# Varying a nanobody against a Mesorhizobium DUF2185 protein

A phenylalanine sat on a strand of the target, a DUF2185 domain-containing protein from Mesorhizobium, with side chains from two of a nanobody's binding loops, CDR1 and CDR2, gathered around it. The third loop, CDR3, reached other parts of the surface, including a cluster of aspartates.

Target sequence: MTAGDPDWLFDDPPNMAVFTIHQIIKGEHIVDYVAHDGDDGAWQFLNRTVDFKMADAMLVGLSEMVKLDSSLRELWDLPYGWCAWRDGKDQPWHRAVKEPKEE

Starting nanobody: QGQLVESGGGLVQPGGSLRLSCADAGSISDFLILGWYRQAPGKERELVARIYLDGLISYADFVKGRFTISRDNAKSTLYLQMNSLKPEDTAMYYCAKKVRESSLHTHHYWGQGTRVTVSA

Predicted complex (target, then binder):
């Protein structure tokens, strides 16, 4: 293993489009909630205290989220249909199944 | 709430083409993803193509340039142009719309599907 970015852990490519919000990208709020959607494999990087609207939604590269907050690498193995949350920036991630697949 | 209705499926020979349409009786303007999925007999539903909220388009690897997703100027109809069809493309094709229902919750709305059969 080489040093630096050669240790990309996610199965998804670094340039995969993922969902977030302006408030996180601007640094106003941390990522404290992550979902790996079971129905389409989308990743969402959100904050539970922000009541955001569609206009706040952003699409960024997965690697951009990891650069913003390297602790997100811990969630490389979050399965489809699972979510993770934490109670603060330096707090551990908790994981759970979000919802059953919808048909 | 949207209601999606697919059309344009049918029987076609290998190498042929079909154009699938998906009409959204509701508003299509507030979406995270518009997409086409397919389900072959005995297999799980799989993504074919999708358009994201910012216009980015993504295709499944098996498409290999053969299919094109698009939508009309009114944004009430989603299309899938399928060229160079193969027997393995035989499936029920569904359009889907992913919306955000609340800050942390999304939902997929699905059509009832249109059947595509590719046989020699």
């Amino acid at each position: 293993m080489t040093a630096g970015d050669p240790d990309w852990l996610f199965d998804d490519p670094p340039n995969m489009a993922v969902f977030t919000i302006h408030q996180i990208i601007k640094g106003e709020h941390i990522v404290d909630y992550v979902a790996h959607d079971g129905d389409d494999g989308a990743w969402q990087f959100l904050n539970r205290t922000v009541d955001f609207k569609m206009a706040d939604a952003m699409l960024v590269g997965l690697s951009e989220m990891v650069k913003l907050d390297s602790s997100l690498r811990e969630l490389w193995d979050l399965p489809y249909g699972w979510c993770a949350w934490r109670d603060g920036k330096d707090q551990p991630w908790h994981r759970a199944v979000k919802e059953p697949k919808e048909e | 709430q949207g209601q999606l209705v697919e059309s344009g499926g049918g029987l076609v020979q290998p190498g042929g083409s079909l154009r699938l349409s998906c009409a959204d009786a509701g508003s299509i303007s507030d979406f995270l993803i518009l997409g086409w999925y397919r389900q072959a007999p005995g297999k799980e539903r799989e993504l074919v193509a999708r358009i994201y909220l910012d216009g980015l388009i993504s295709y499944a690897d098996f498409v290999k340039g053969r299919f094109t997703i698009s939508r009309d100027n009114a944004k009430s109809t989603l299309y899938l142009q399928m060229n160079s069809l193969k027997p393995e493309d035989t499936a029920m094709y569904y359009c889907a719309k992913k919306v955000r229902e609340s800050s942390l919750h999304t939902h997929h709305y699905w059509g009832q599907g249109t059947r595509v059969t590719v046989s020699a």

All structures and outcomes here were computed rather than measured, with each effect judged by comparing predicted interfaces. Each step made substitutions in the template, meaning the best design up to that point. Residues are numbered sequentially along each chain, not by an antibody scheme.

Step 1. Phenylalanine went in place of both Leu32 in the binder's CDR1 and Tyr52 in its CDR2. The leucine had rested against the target's Phe19 and Met54, the tyrosine against Phe19 and Leu59. The pair seemed to hurt predicted binding, and the starting design remained the template. The variant could not be placed reliably on the target. Extra bulk at 32 or the missing hydroxyl at 52 might have been responsible.

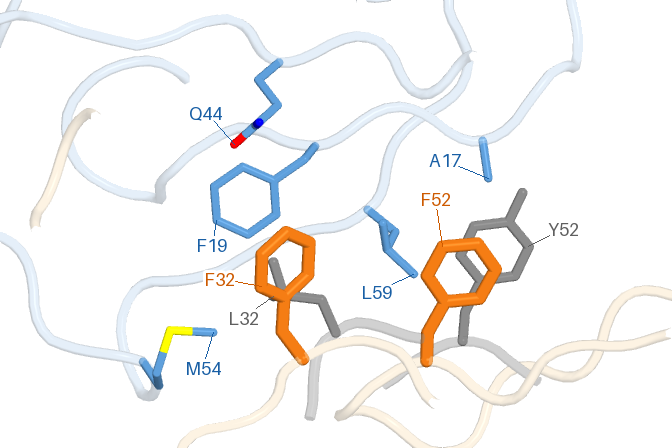
Phenylalanine in place of binder Leu32 and Tyr52, near target Phe19, Met54 and Leu59, with old side chains gray, new ones orange and target residues blue. Each close-up shows one of several predicted models, with close polar atoms joined by dashes; the text follows the consensus of the predictions, so the two can differ.

Step 2. The binder was altered by tyrosine in place of Leu32 and phenylalanine in place of Leu104. Leu32 had touched target Phe19 and Met54, while Leu104, in CDR3, had lain against target Tyr33, Leu46 and Arg48 and made a backbone hydrogen bond to target Lys98. The modelled grip loosened, and neither substitution was kept. No dependable pose emerged. Either ring may have been too bulky for a space that suited leucine.

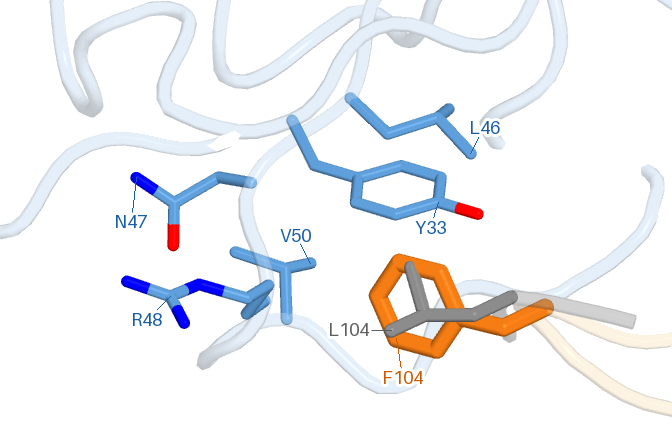
Phenylalanine in place of binder Leu104, near target Tyr33, Leu46 and Arg48.

Step 3. Proline went in place of Ser103, a CDR3 residue that leaned on Phe52 in a target loop. Afterward, predicted affinity was about the same, so the template kept serine. Proline also met Phe52, and binder Tyr52 picked up a contact with target Ala17. The loop apparently could accommodate proline's restricted backbone.

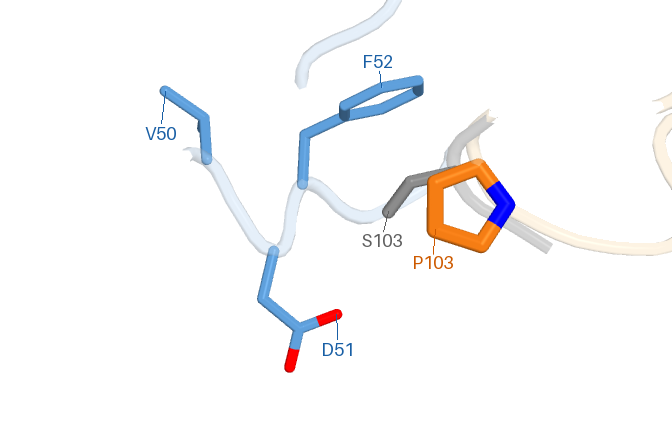
Proline in place of binder Ser103, near target Asp51 and Phe52.

Step 4. Asparagine was tried in place of Leu56, which sat in CDR2 against target Leu59. This seemed not to matter for predicted binding and was not retained. The polar side chain only grazed Leu59, suggesting that the original hydrophobic contact had contributed little.

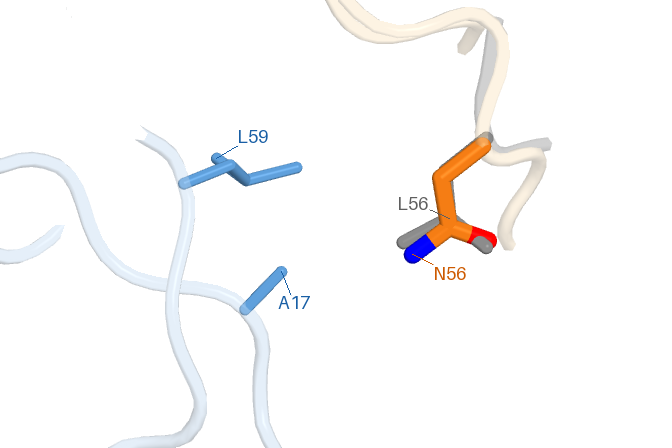
Asparagine in place of binder Leu56, near target Ala17 and Leu59.

Step 5. The binder received proline in place of the same Leu56, the neighbor of target Leu59. Its computed grip stayed much as it was, and so did the template. Proline preserved the contact with Leu59 yet fared like asparagine, another sign of a tolerant position.

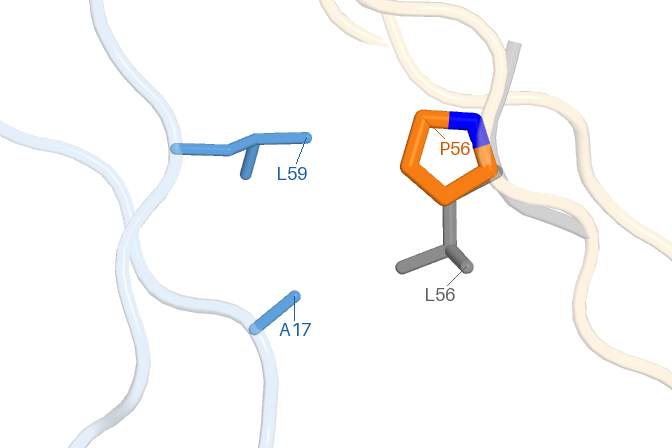
Proline in place of binder Leu56, near target Ala17 and Leu59.

Step 6. Glutamate went in place of binder Leu104, whose side chain had nestled among target Tyr33, Leu46 and Arg48. After this substitution, predicted affinity was far lower, and leucine stayed. The modelled complex was too uncertain to show new contacts. Burying a charge beside Tyr33 and Leu46 probably cost more than any attraction to Arg48 could repay.

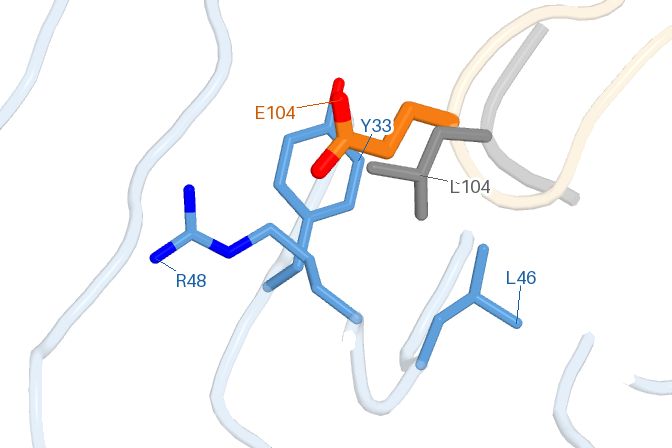
Glutamate in place of binder Leu104, near target Tyr33, Leu46 and Arg48.

Step 7. Lysine was put in place of His107, a CDR3 residue that just brushed target Glu102. It seemed to make little difference to predicted binding and was set aside. Although opposite in charge to that glutamate, lysine found no lasting partner, perhaps because it remained in solvent. Elsewhere, binder Tyr52 gained a contact with target Ala17.

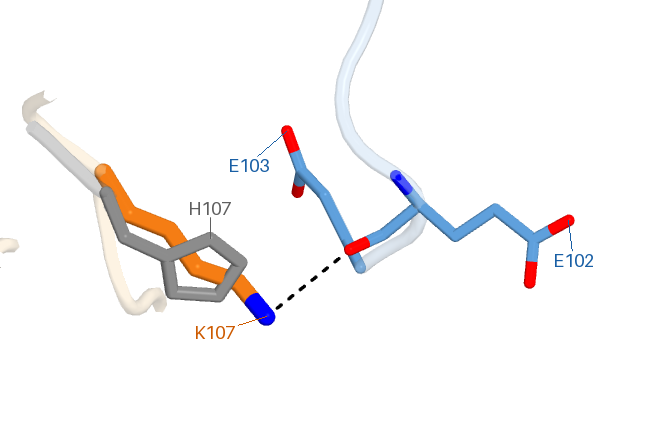
Lysine in place of binder His107, near target Glu102 and Glu103.

Step 8. The binder took asparagine in place of His107, changing the same glancing contact with target Glu102. Its predicted grip was essentially unchanged, and histidine remained. Asparagine settled against target Lys101, but that new contact was apparently too peripheral to count.

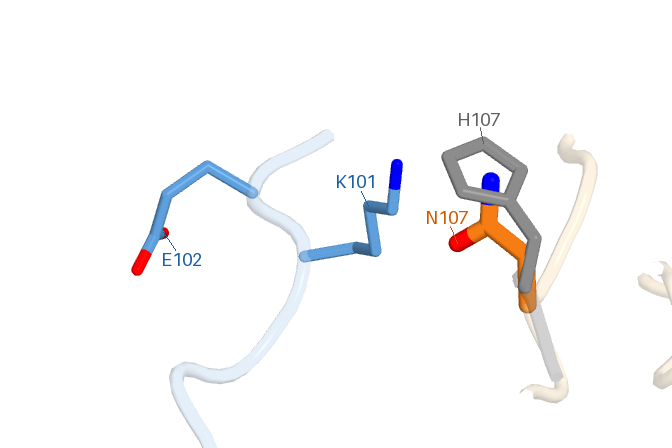
Asparagine in place of binder His107, near target Lys101 and Glu102.

Step 9. Isoleucine went in place of both Leu53 and Leu56 in CDR2. Leu53 had touched target Phe19, Ala57 and Leu59, and Leu56 only Leu59. Computed affinity was lower afterward, so both leucines stayed. There was no trustworthy pose to inspect. The tolerance of position 56 cast suspicion on 53, where branching closer to the backbone might have spoiled the fit, but neither isoleucine was tested alone.

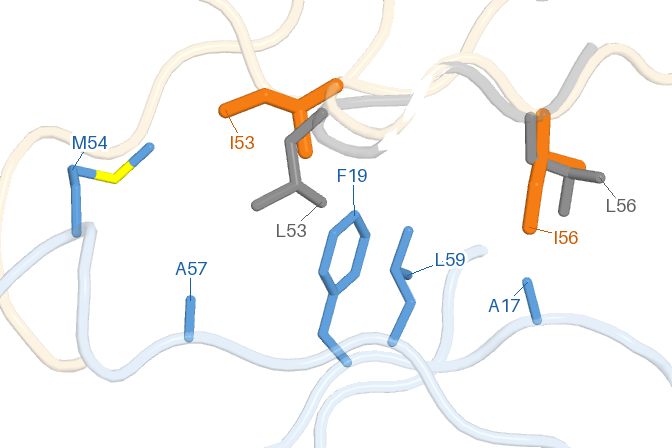
Isoleucine in place of binder Leu53 and Leu56, near target Phe19, Ala57 and Leu59.

Step 10. Tyrosine was tried in place of binder His107, at the fringe of target Glu102. The substitution seemed neutral for predicted binding and was not carried forward. The ring only skimmed target Lys101. With charged, small polar and aromatic replacements all faring alike, this position probably bore little of the load.

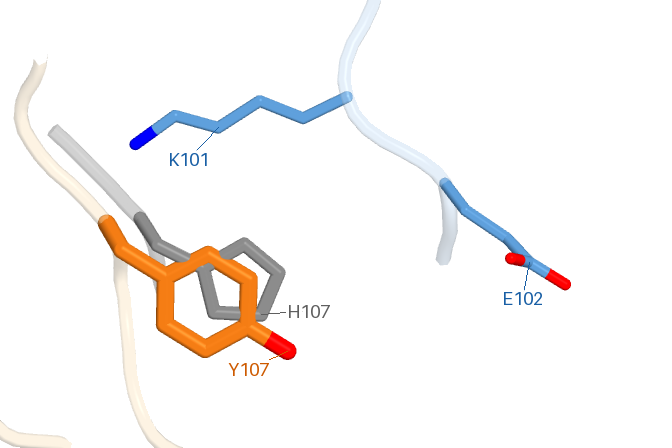
Tyrosine in place of binder His107, near target Lys101 and Glu102.

Step 11. The binder was altered by alanine in place of Leu32, the CDR1 residue lying against target Phe19 and Met54. Its modelled grip loosened greatly, and the template kept leucine. The variant had no reliable placement, but a lone methyl group was probably too short to reach across those two hydrophobic side chains.

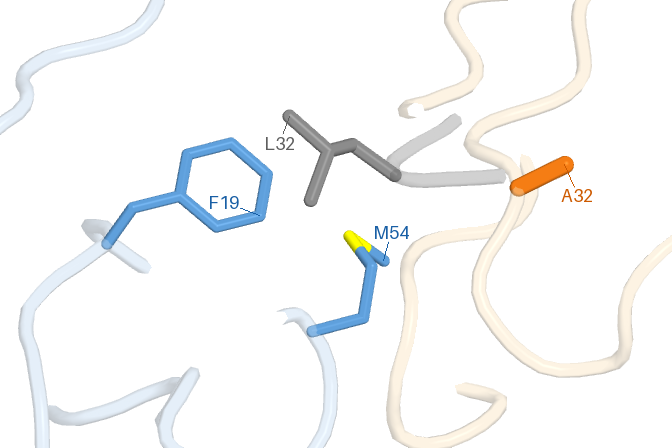
Alanine in place of binder Leu32, laid onto the earlier design's pose beside target Phe19 and Met54.

Step 12. Phenylalanine went in place of binder Leu53, which had contacted Phe19, Ala57 and Leu59 on the target's strands. Predicted affinity was then higher, and this variant became the template. The ring kept those partners and also reached target Met54 and Met58, although binder Asp54 lost touch with target Leu59. A broad aromatic side chain likely covered this hydrophobic patch more fully than leucine had.

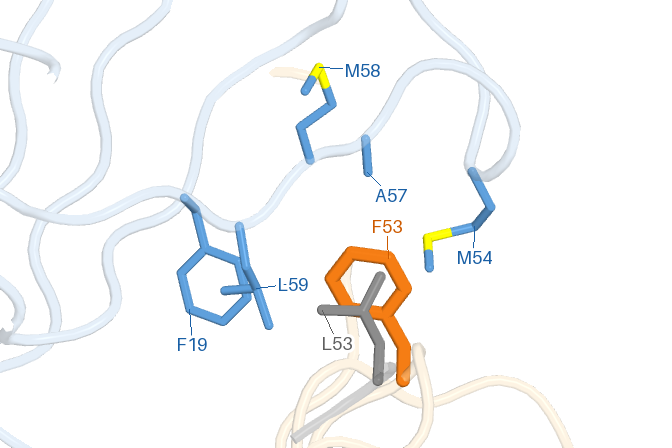
Phenylalanine in place of binder Leu53, near target Phe19, Met54, Ala57, Met58 and Leu59.

Step 13. Proline in place of Ile33 in CDR1 came together with threonine in place of Tyr52 in CDR2. Both old residues had pressed on target Phe19, and the tyrosine also on Leu59. The combination seemed to hurt predicted binding badly and was dropped. Its contacts could not be assigned with confidence. Proline may have distorted the backbone, or the smaller threonine may have left Phe19 partly uncovered.

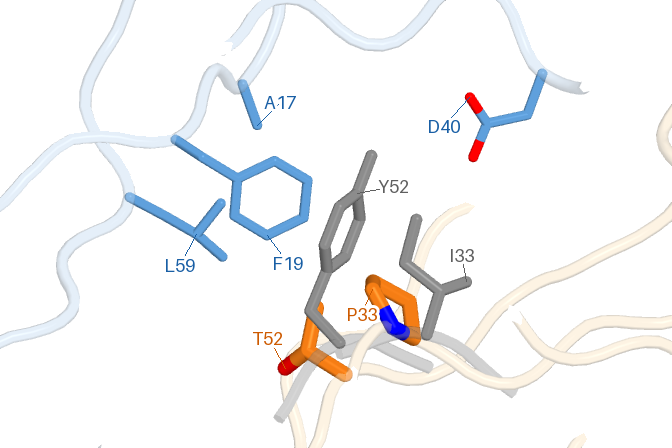
Proline in place of binder Ile33 and threonine in place of Tyr52, laid onto the earlier design's pose near target Phe19 and Leu59.

Step 14. The binder received glycine in place of Leu104, which had packed against target Tyr33, Leu46 and Arg48 and formed a backbone hydrogen bond with target Lys98. The computed grip became far looser, so leucine stayed. No convincing pose resulted. Glycine could in principle still make a backbone bond, so lost side-chain packing, perhaps with a floppier loop, was the likelier cause.

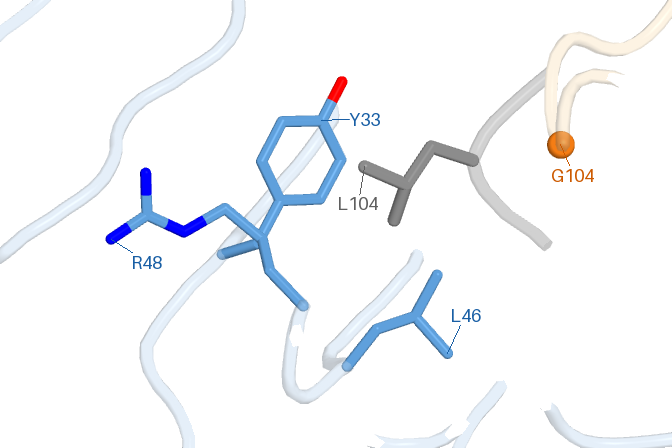
Glycine in place of binder Leu104, near target Tyr33, Leu46 and Arg48.

Step 15. Tyrosine went in place of His108 in CDR3, which had lain against target Asp39 and Asp40 and hydrogen-bonded to Asp39. Predicted affinity rose, and Tyr108 joined Phe53 in the template. Tyrosine still touched both aspartates but bonded to Asp40 instead, while binder Asp54 regained its contact with target Leu59. The longer side chain may have put a hydrogen-bond donor in a better spot on this acidic loop.

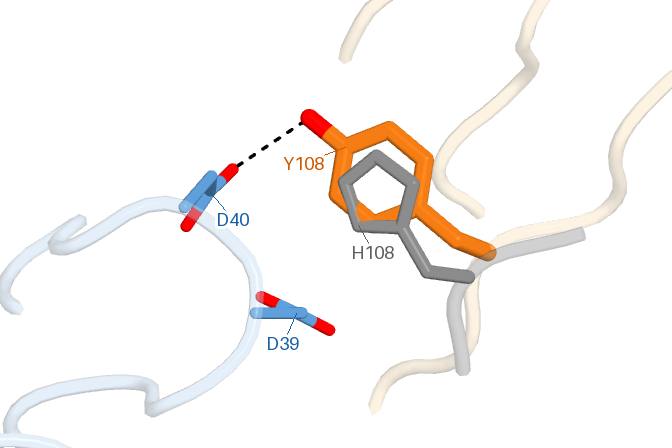
Tyrosine in place of binder His108, near target Asp39 and Asp40.

Step 16. Glutamate went in place of Ser58 in CDR2, and proline in place of Ser103 in CDR3. Ser58 had lacked a consistent partner, while Ser103 in this template touched target Phe52 and hydrogen-bonded to target Asp51. The pair seemed to help predicted binding, and both entered the template. Glu58 only grazed target Ala17, and Pro103 kept the Phe52 contact without the hydrogen bond, so the contacts did not explain the gain. Proline might have stiffened the loop, but it had been neutral alone in step 3, and neither substitution could be given the credit.

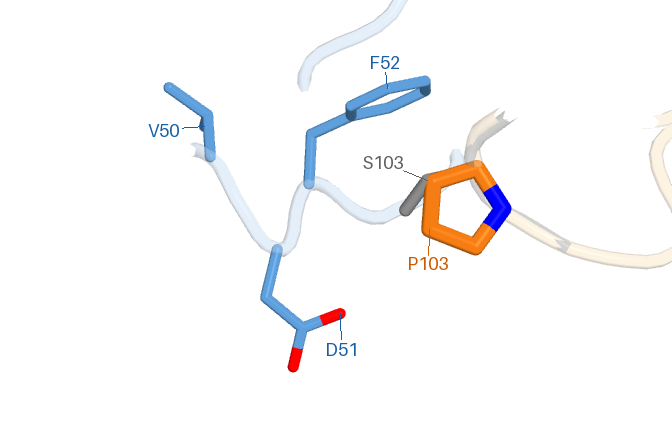
Proline in place of binder Ser103, near target Val50, Asp51 and Phe52.

Step 17. The binder was altered by methionine in place of Leu104, which by now touched target Tyr33 and Leu46 and retained its backbone bond to target Lys98. The predicted grip held about steady, and the template kept leucine. Methionine preserved these interactions and also reached target Arg48. As a flexible hydrophobic residue of similar size, it probably filled the space in a way that glutamate and glycine could not.

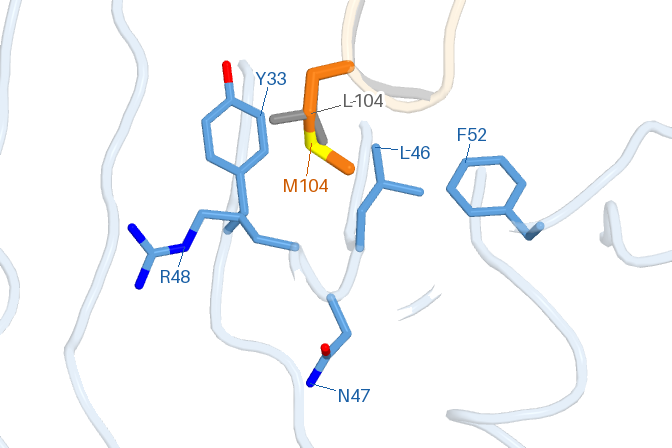
Methionine in place of binder Leu104, near target Tyr33, Leu46 and Arg48.

Step 18. Leucine went back in place of binder Phe53, whose ring had spanned target Phe19, Met54, Ala57, Met58 and Leu59. Computed affinity was lower afterward, and phenylalanine stayed. Leucine lost both methionine contacts, although binder Leu104 regained target Arg48. This mirrored step 12 and supported the inference that wider coverage of the patch mattered.

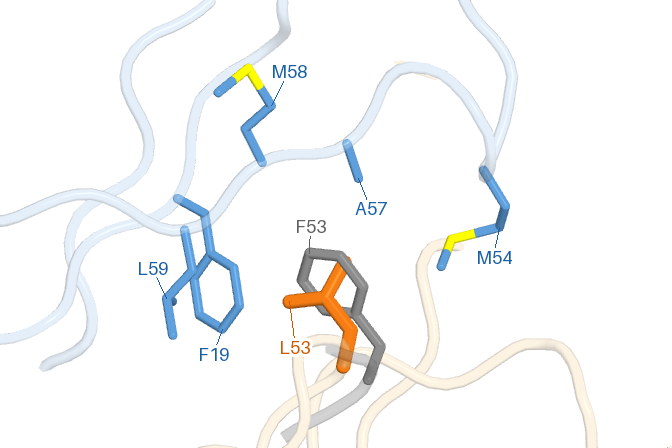
Leucine in place of binder Phe53, near target Phe19, Met54, Ala57, Met58 and Leu59.

The best design overall was the template from step 16, carrying Phe53, Glu58, Pro103 and Tyr108. Its predicted binding was far better than that of the starting nanobody, and its interface was modelled with confidence.

Final nanobody: QGQLVESGGGLVQPGGSLRLSCADAGSISDFLILGWYRQAPGKERELVARIYFDGLIEYADFVKGRFTISRDNAKSTLYLQMNSLKPEDTAMYYCAKKVRESPLHTHYYWGQGTRVTVSA

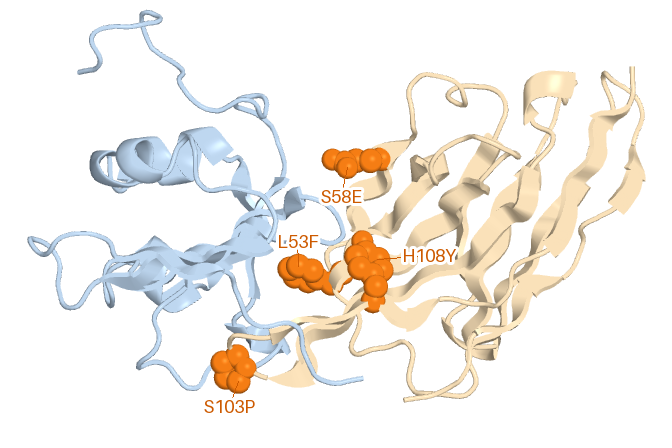
The whole final complex, with the target pale blue, the binder pale orange and the side chains that differ from the start as orange spheres.

The predictions favored a binder that surrounded the target's Phe19 with hydrophobic side chains, supplied by Leu32, Ile33, Tyr52 and Phe53. Phenylalanine outdid leucine at 53, and leucine far outdid alanine at 32. Positions 33 and 52 were changed only in pairs, so their individual needs remained uncertain. A second anchor, at binder position 104, called for a medium-sized hydrophobic residue, leucine or methionine, against target Tyr33 and Leu46.

On the acidic part of the site, the predictions preferred tyrosine to histidine at binder position 108. The binder's Lys98 formed salt bridges with target Asp37, Asp39 and Asp40, and its Arg100 hydrogen-bonded to target Gln44 and lay against Phe52, though neither was varied. Binder positions 56 and 107 accepted quite different side chains, while Glu58 and Pro103 were favored as a pair.

The predictions argued most strongly against shrinking binder position 32 to alanine, putting glutamate or glycine at 104, and combining proline at 33 with threonine at 52. They also disfavored the paired substitutions that placed a ring at 32, and isoleucine at 53 and 56 together. Hydrophobic character alone was therefore not enough: the modelled interface favored side chains whose size and shape matched each patch.